The target is a bacterial TPM domain-containing protein: MLRLIKHFFSGKWRIRSLFPEASMLAIRDRIASSEKKHRGEIVFAVEPSLDPREIIAGKTPREKAVEAFSNLRVWDTEENNGVLIYLLLADNDIEILADRGVHRAAGPEFFERICREIEEAYRKGDFLNGTLSGIDSVSQKLEELYPRDGRVDRNELPDRPAVL

The starting design is a 73-residue minibinder: MLKFELVDKSENIIYLFEPEINLMVRIRYDKKSGLYYLRYKLIKDKKDKYIQIDDTYSADSINEIFEYLETLQ

In silico complex, binder last:
């Protein structure tokens, strides 16, 4: 019941309020800047809410993050080094999904800690800096695993946040 | 039996998703070779959020591609 009400009132207008254009550009620029230091791909995606049928079916933020990982093709990079930072705004839930090699090297505790740190910043109302801090943490790990060292690497995924 | 959702398509490429086993699929048809090239990843919803199988396959018929995908269950 409560979840259905929270999702009903969490529209795209909330995204525009919490992530105004200046914040979207700052996030894009931070992702683009980080990719000068590593060969990985970072995607930030925001979904405002789920539809009522999904809520009644009990769909979790994790399940939606997997759908986003597929829909945004984060899985389909040449070096299998895509990372998705997914926000389900209505639930204030951050999920981070990384491709196989990144996940194995970093371990599950690493990404769960970043999720908790982002969510803590969001509870204090600091959506921009919380997001940027999370991107920086993921970027630092990708710099360790996939350093840019003169190899040819194309930007395979958009840097601007996806609004789902 | 797998129930695929269409993610995206273009002239020679189709992307599919099967939500029960989190099967992510890309099929590309190459007119020069006459082959369908499958790339896929699988994320089982057990205690691991991450890709457990990552592989490719090719065949000269789309039916063979989907028969192969059905073996991944």
């Amino acid at each position: 019941m409560l979840r259905l009400i929270k999702h009903f009132f969490s529209g795209k207008w909330r995204i525009r309020s919490l992530f105004p254009e200046a914040s979207m550009l700052a996030i894009r620029d931070r992702i683009a800047s980080s990719e000068k230091k590593h060969r990985g791909e970072i995607v930030f995606a925001v979904e405002p809410s789920l539809d009522p049928r999904e809520i009644i079916a009990g769909k979790t933020p994790r399940e939606k993050a997997v759908e986003a990982f597929s829909n945004l093709r984060v899985w389909d990079t040449e070096e299998n080094n895509g990372v998705l930072i997914y926000l389900l705004l209505a639930d204030n839930d951050i999920e981070i999904l990384a491709d196989r090699g990144v996940h194995r090297a970093a371990g599950p505790e690493f990404f769960e800690r970043i999720c908790r740190e982002i969510e803590e910043a969001y509870r204090k109302g600091d959506f921009l800096n919380g997001t940027l801090s999370g991107i920086d943490s993921v970027s630092q790990k990708l710099e360790e695993l996939y350093p840019r060292d003169g190899r040819v690497d194309r930007n395979e995924l958009p840097d601007r946040p996806a609004v789902l | 039996m797998l129930k695929f959702e269409l993610v995206d398509k273009s002239e020679n490429i189709i992307y599919l998703f099967e939500p029960e086993i989190n099967l992510m699929v890309r099929i590309r048809y190459d007119k020069k070779s006459g082959l369908y090239y499958l790339r896929y990843k699988l994320i089982k919803d057990k205690k691991d959020k991450y890709i457990q199988i990552d592989d490719t396959y090719s065949a000269d018929s789309i039916n063979e591609i989907f028969e192969y995908l059905e073996t991944l269950q």

The binder lays five strands against a site made mostly of helices and loops. The target offers hydrophobic surface at Val66, Phe69 and Trp75, surrounded by charged residues such as Glu67, Arg73, Asp76, Asp99 and Arg100. All structures and effects on binding here come from a prediction model, and none has been measured. Each variant is built on the best design so far, called the template, and compared with it.

Does Val25Ala strengthen predicted binding? The binder's Val25, on strand 3, only grazes the target's Trp75.

Yes, predicted binding is stronger, and this variant becomes the template. Ala25 grazes the same tryptophan, while the binder's Lys49 loses its contact with the target's Arg62. These contacts don't explain the gain.

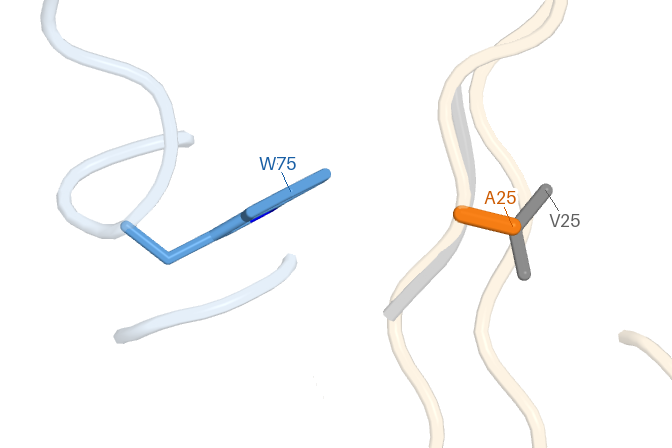
Val25Ala beside the target's Trp75, with the old side chain in gray, the new one in orange and the target's residues in blue. In every panel, a dashed line is a polar contact in that particular model; the description keeps to bonds found in a majority of the models.

Is Tyr15Ala expected to give the target a stronger partner? The binder's Tyr15, on strand 2, lies against the target's Arg73, Trp75 and Asp76 and hydrogen-bonds to the aspartate.

No, the model sees a roughly equivalent one, and the template stays. Ala15 touches only Arg73, and the binder's Arg26 now sits near that like charge. It is unclear why losing so much contact costs so little.

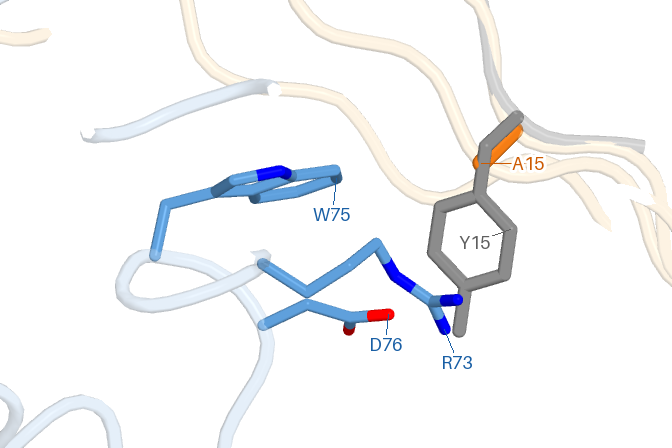
Tyr15Ala with the target's Arg73, Trp75 and Asp76.

Is modelled binding preserved, improved or reduced by Glu5Arg together with Glu70Gln? Neither binder residue, Glu5 on strand 1 or Glu70 in the helix, has a lasting contact with the target.

Predicted binding improves, and both replacements join the template. Arg5 forms a salt bridge with the target's Glu67, though it also approaches the target's positive Lys59. Gln70 still makes no lasting contact. The new charge pair is a plausible reason for the gain, but neither replacement is tested alone.

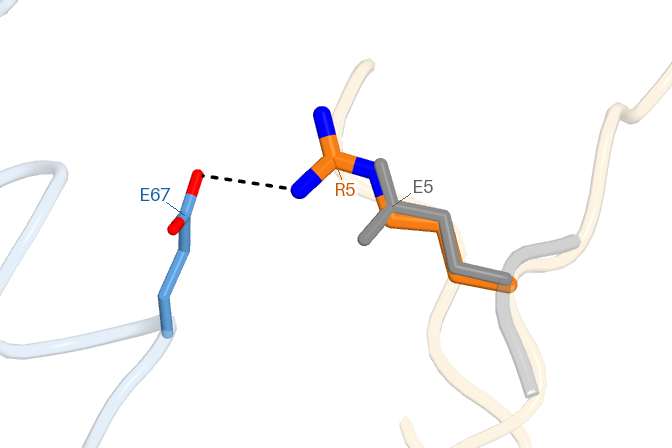
Glu5Arg with the target's Glu67.

How does Ile43Ala with Gln52Trp rate for computed affinity? The binder's Ile43, on strand 4, rests on the target's Phe69. Gln52, on strand 5, lies against the target's Asp99 and Arg100 and hydrogen-bonds to the backbone of Ala98 and Arg100.

Negative, by the prediction, so both are dropped. Ala43 merely brushes the target's Val66, and Trp52 finds no stable contact. The binder's Arg39 and Lys41 gain hydrogen bonds but lose some packing. Alanine is probably too short to cover Phe69 and tryptophan may be too bulky for its spot, so either could be responsible.

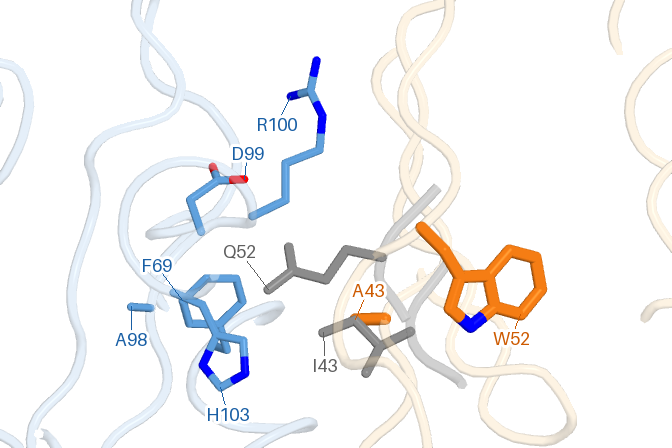
Gln52Trp and Ile43Ala with the target's Phe69, Ala98, Asp99, Arg100 and His103.

Is Lys41Ile a favourable change? The binder's Lys41, on strand 4, lies against the target's Phe69 and Trp75 and forms a salt bridge with Asp99.

No, it is predicted to be highly unfavourable, and the lysine stays. The model can no longer place the binder with confidence. Lysine's flexible carbon chain can lie along aromatic rings while its charged tip reaches an acid. Isoleucine has no such tip, and its branched shape may fit poorly.

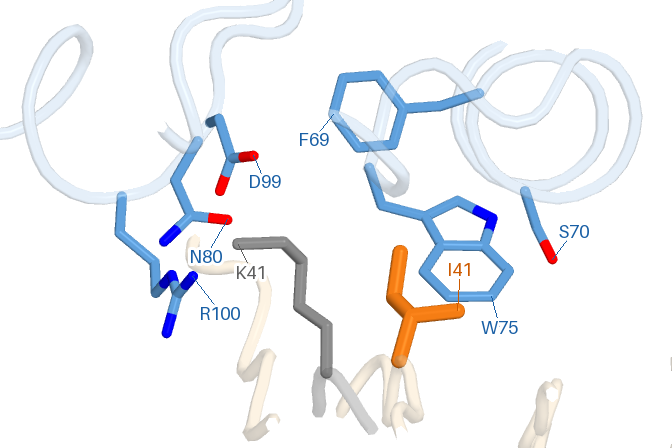
Lys41Ile among the target's Phe69, Trp75, Asn80 and Asp99.

Are Val7Glu and Asp8Leu predicted to make the binder hold more tightly? On its first strand, Val7 touches the target's Asn71, and Asp8 forms a salt bridge with the target's Arg73.

No, modelled binding weakens, and the template is unchanged. Glu7 takes over the bridge to Arg73, but Leu8 has no lasting contact, and the binder's Arg5 loses its bridge to the target's Glu67. Moving the acid one place along may shift the strand enough to break that second charge pair.

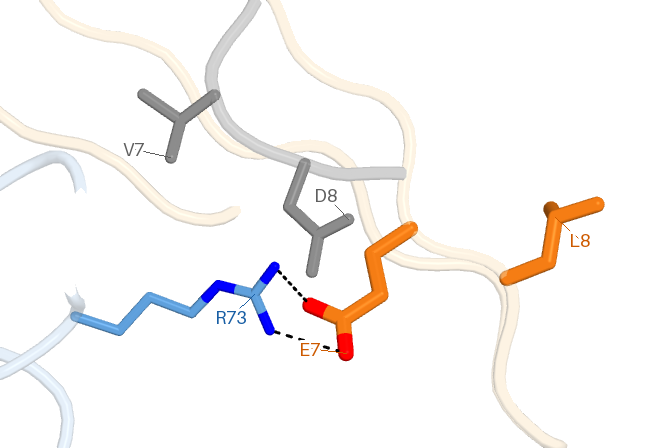
Val7Glu and Asp8Leu near the target's Arg73, with the old binder laid onto the new pose.

Could Lys41Ala make a stronger predicted partner for the target? It shortens the binder's lysine that spans the target's Phe69, Trp75 and Asp99.

No, the prediction is a weaker one, and it is set aside. Ala41 still touches Trp75 but reaches neither of the others. The binder's Tyr50 and Gln52 also lose some contacts along the target's Leu97 to Asp99, despite a few gains elsewhere. Both alanine and isoleucine remove the charge, which suggests that it matters. Alanine may cost less because it crowds nothing.

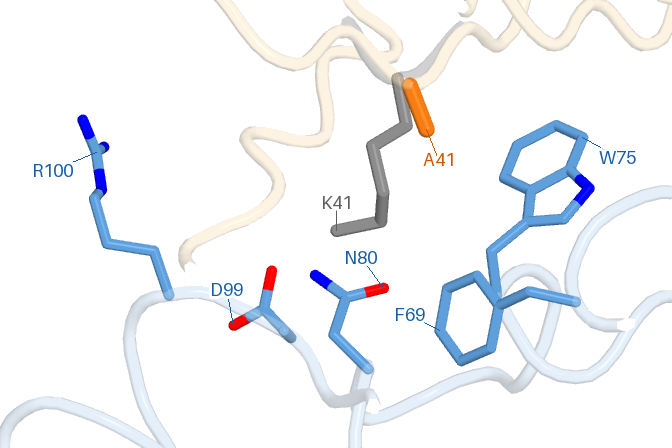
Lys41Ala with the target's Phe69, Trp75, Asn80 and Asp99.

What happens to computed binding after Asp8Glu and Lys41Glu? Both binder residues make salt bridges, Asp8 with the target's Arg73 and Lys41 with the target's Asp99, beside its two aromatic contacts.

Predicted binding is greatly reduced, with no reliable pose, and neither replacement is kept. Position 8 retains its charge, whereas Glu41 would bring an acid up against Asp99. That repulsion is the likelier cause, given the other results at position 41, though Glu8 may contribute.

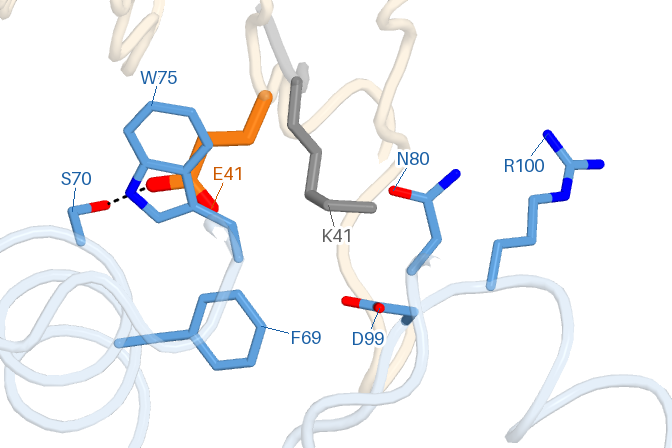
Lys41Glu among the target's Phe69, Trp75, Asp99 and Arg100.

Is Leu16Asn with Asp54Gln positive, negative or null for predicted affinity? The binder's Leu16, on strand 2, hardly meets the target's Ser70, while Asp54, on strand 5, forms a salt bridge with the target's Arg100.

Strongly negative in the model, which finds no trustworthy arrangement for the complex, so the template stands. Glutamine lacks the charge to pair with Arg100, and a polar asparagine in place of leucine could unsettle the binder's own core. This variant cannot separate the two effects.

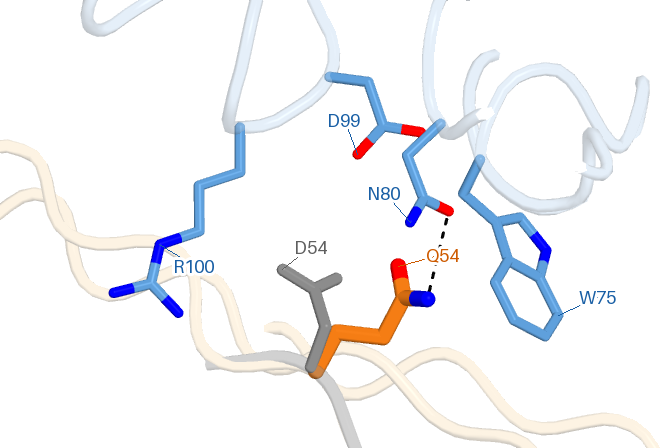
Asp54Gln with the target's Trp75, Asn80, Asp99 and Arg100.

Are Asp8Gln and Arg39Thr expected to favour binding? The binder's Asp8 pairs with the target's Arg73. Arg39, on strand 4, lies against the target's Trp75 and Asp76, forms a salt bridge with that aspartate and hydrogen-bonds to the backbone of Thr77.

No, the pair is computed to be unfavourable and is discarded. Gln8 still touches Arg73 and hydrogen-bonds to it, but Thr39 only skims Trp75. Two salt bridges go at once, and threonine seems too short to stand in for arginine along this target loop.

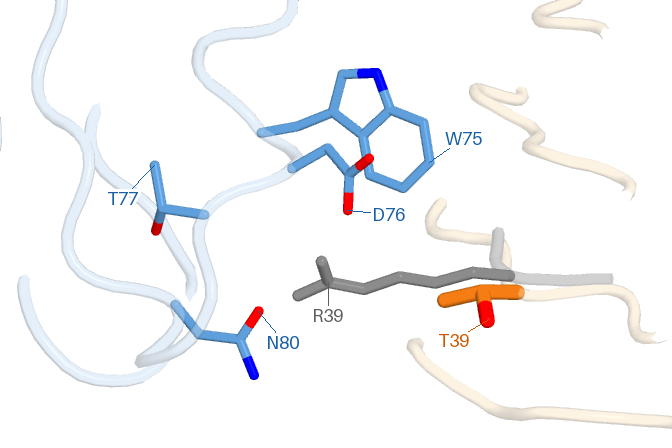
Arg39Thr with the target's Trp75, Asp76, Thr77 and Asn80.

Does predicted binding get stronger with Gln52Ile and Asp54Glu? The binder's Gln52 rests on the target's Asp99 and Arg100 and hydrogen-bonds to the backbone of Ala98 and Arg100, while Asp54 pairs with the arginine's charge.

Yes, modelled binding strengthens, and both enter the template. Ile52 keeps the packing without the hydrogen bonds, and Glu54 keeps the salt bridge. The binder's Arg39 and Lys41 gain hydrogen bonds to the target's Asn80, and Lys41 adds one to the backbone of Trp75 while leaving Phe69. Those bonds also appear in variants predicted to be weaker, so they are not a sufficient explanation. Isoleucine's liking for strands or glutamate's longer reach may help.

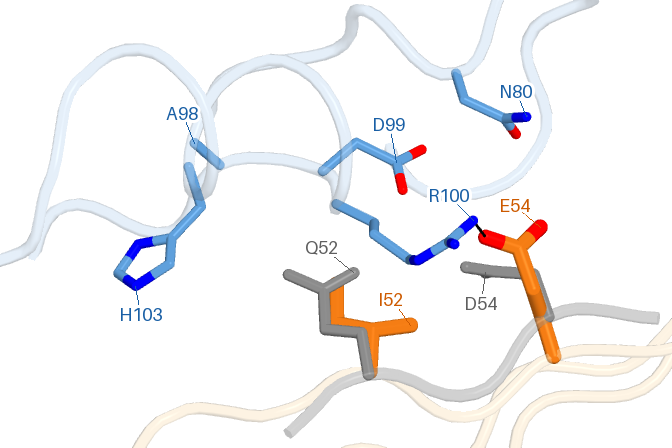
Gln52Ile and Asp54Glu with the target's Asn80, Ala98, Asp99 and Arg100.

Is the target predicted to get a stronger partner from Val7His and Met24Phe? The binder's Val7 touches the target's Asn71, and Met24, on strand 3, nestles against the target's Phe69, Ser70 and Trp75.

No, a weaker one is expected, and the template remains. His7 keeps its contact and adds hydrogen bonds to Ser70 and the backbone of Asn71. Phe24 keeps methionine's partners and also reaches the target's Val66. The added contacts don't account for the loss, although a rigid ring may fit less comfortably than a flexible methionine.

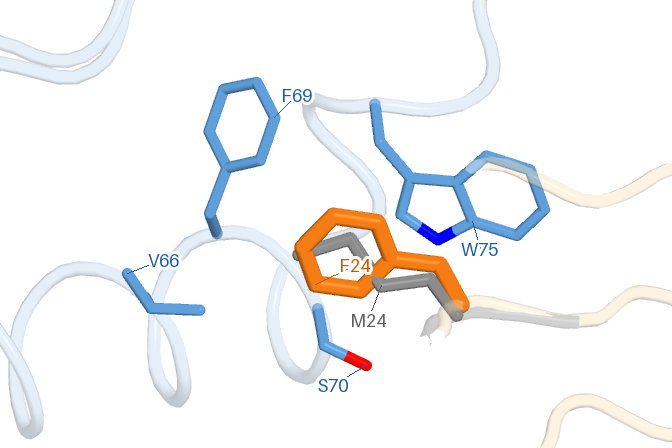
Met24Phe with the target's Val66, Phe69, Ser70 and Trp75.

How does modelled binding respond to Met24Asn and Ile52Leu? The binder's Met24 covers the target's Phe69, Ser70 and Trp75, and Ile52 rests on the target's Asp99 and Arg100.

It is sharply reduced in the prediction, and both are rejected. Asn24 hydrogen-bonds to Ser70 and Trp75 but leaves Phe69, and Leu52 scarcely reaches its partners. Further off, the binder's Arg5 loses its salt bridge, and Asp45 and Tyr50 lose packing. A short polar residue probably suits the aromatic patch poorly, but the leucine may share the blame.

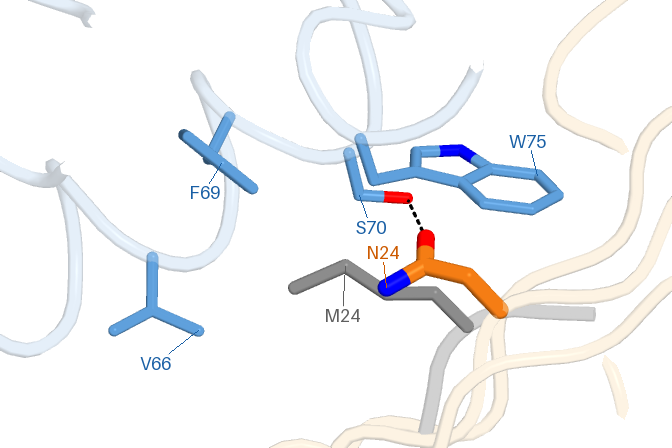
Met24Asn with the target's Val66, Phe69, Ser70 and Trp75.

How should Tyr15Gln be rated for expected affinity? The binder's tyrosine still lies across the target's Arg73, Trp75 and Asp76, hydrogen-bonding to the last.

Most likely negative, according to the model, so tyrosine stays. Gln15 keeps the Arg73 contact and the hydrogen bond but leaves Trp75, while the binder's Tyr50 gains contacts with the target's Arg62 and His103. Lost packing alone can't explain this, since alanine gave up more in an earlier template at no clear cost.

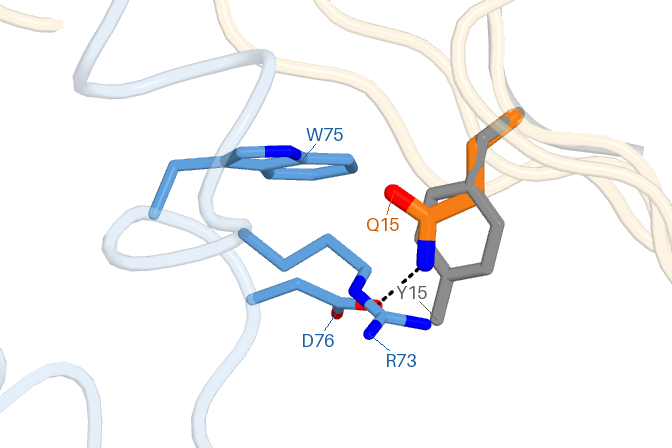
Tyr15Gln with the target's Arg73, Trp75 and Asp76.

Is Tyr15Val a favourable change? It puts a small branched side chain where the binder's tyrosine meets the target's Arg73, Trp75 and Asp76.

No, it is predicted to be unfavourable and is not kept. Val15 touches only Arg73, and the binder's Arg26 moves near that like charge. Alanine did both too, so the differing outcomes remain unexplained, and the change of template may play a part.

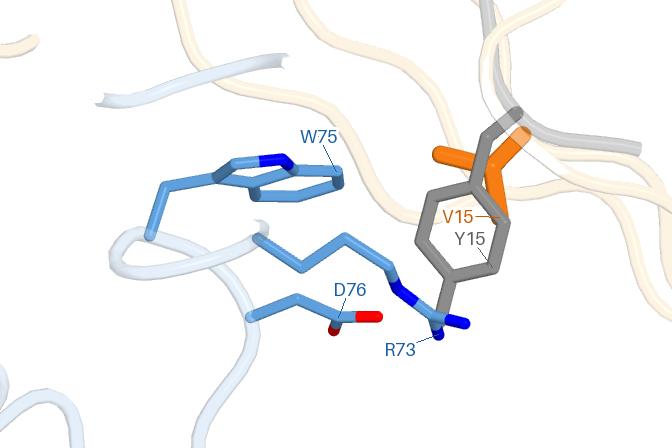
Tyr15Val with the target's Arg73, Trp75 and Asp76.

Do Tyr50Phe and Glu54Ser bring about stronger predicted binding? The binder's Tyr50, on strand 5, lies against the target's Leu97 and His103 and hydrogen-bonds to the backbone of Ala98. Glu54 pairs with the target's Arg100.

No, computed binding weakens, and the template holds. Phe50 keeps the packing but lacks the hydroxyl for the hydrogen bond, and Ser54 hardly reaches Arg100. Either lost polar link could explain the drop.

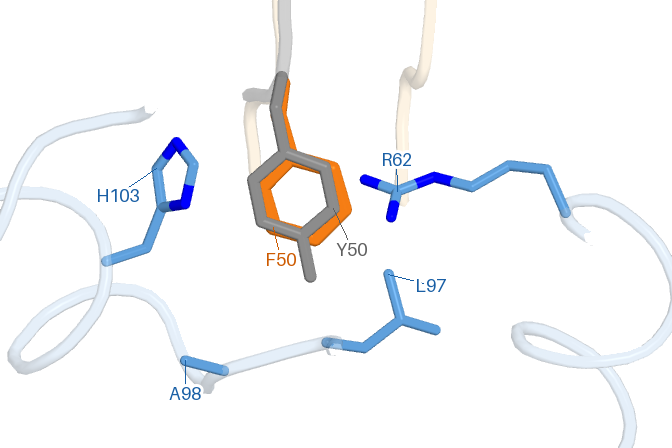
Tyr50Phe with the target's Arg62, Leu97, Ala98 and His103.

The best design overall carries Glu5Arg, Val25Ala, Gln52Ile, Asp54Glu and Glu70Gln. It has a confidently modelled interface and is predicted to bind far better than the starting design: MLKFRLVDKSENIIYLFEPEINLMARIRYDKKSGLYYLRYKLIKDKKDKYIIIEDTYSADSINEIFEYLQTLQ

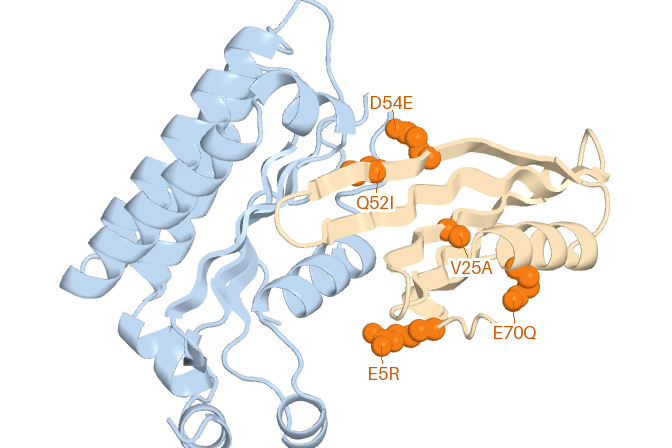
The final complex, with the target in pale blue, the binder in pale orange and the side chains that differ from the start as orange spheres.

For this target, the predictions favour a hydrophobic centre ringed by matched charges. The clearest preference is for lysine at binder position 41, lying along the target's Trp75 and pairing with Asp99. Beside it, they favour a flexible Met24 and a branched Ile43 over the target's Phe69. Phe17 covers the target's Val66 and Ser70 but is never varied.

Around the centre, the favoured design answers the target's Glu67 with Arg5, and its Asp76 with Arg26 and Arg39. Acids at binder positions 8, 45 and 54 meet the target's Arg73, Arg62 and Arg100. Tyr50 and Ile52 line the target's stretch from Leu97 to His103, and tyrosine is a safe choice at position 15, though alanine is tolerated in one template. Most of these preferences rest on paired replacements or on contacts alone, so they are less certain than the one for Lys41.

The predictions argue against removing or reversing the charge at position 41, neutralising position 54, putting a short polar residue at 24 or a bulky one at 52. They also give no reason to chase extra contacts for their own sake, since a variant can gain hydrogen bonds and still be predicted to bind less well.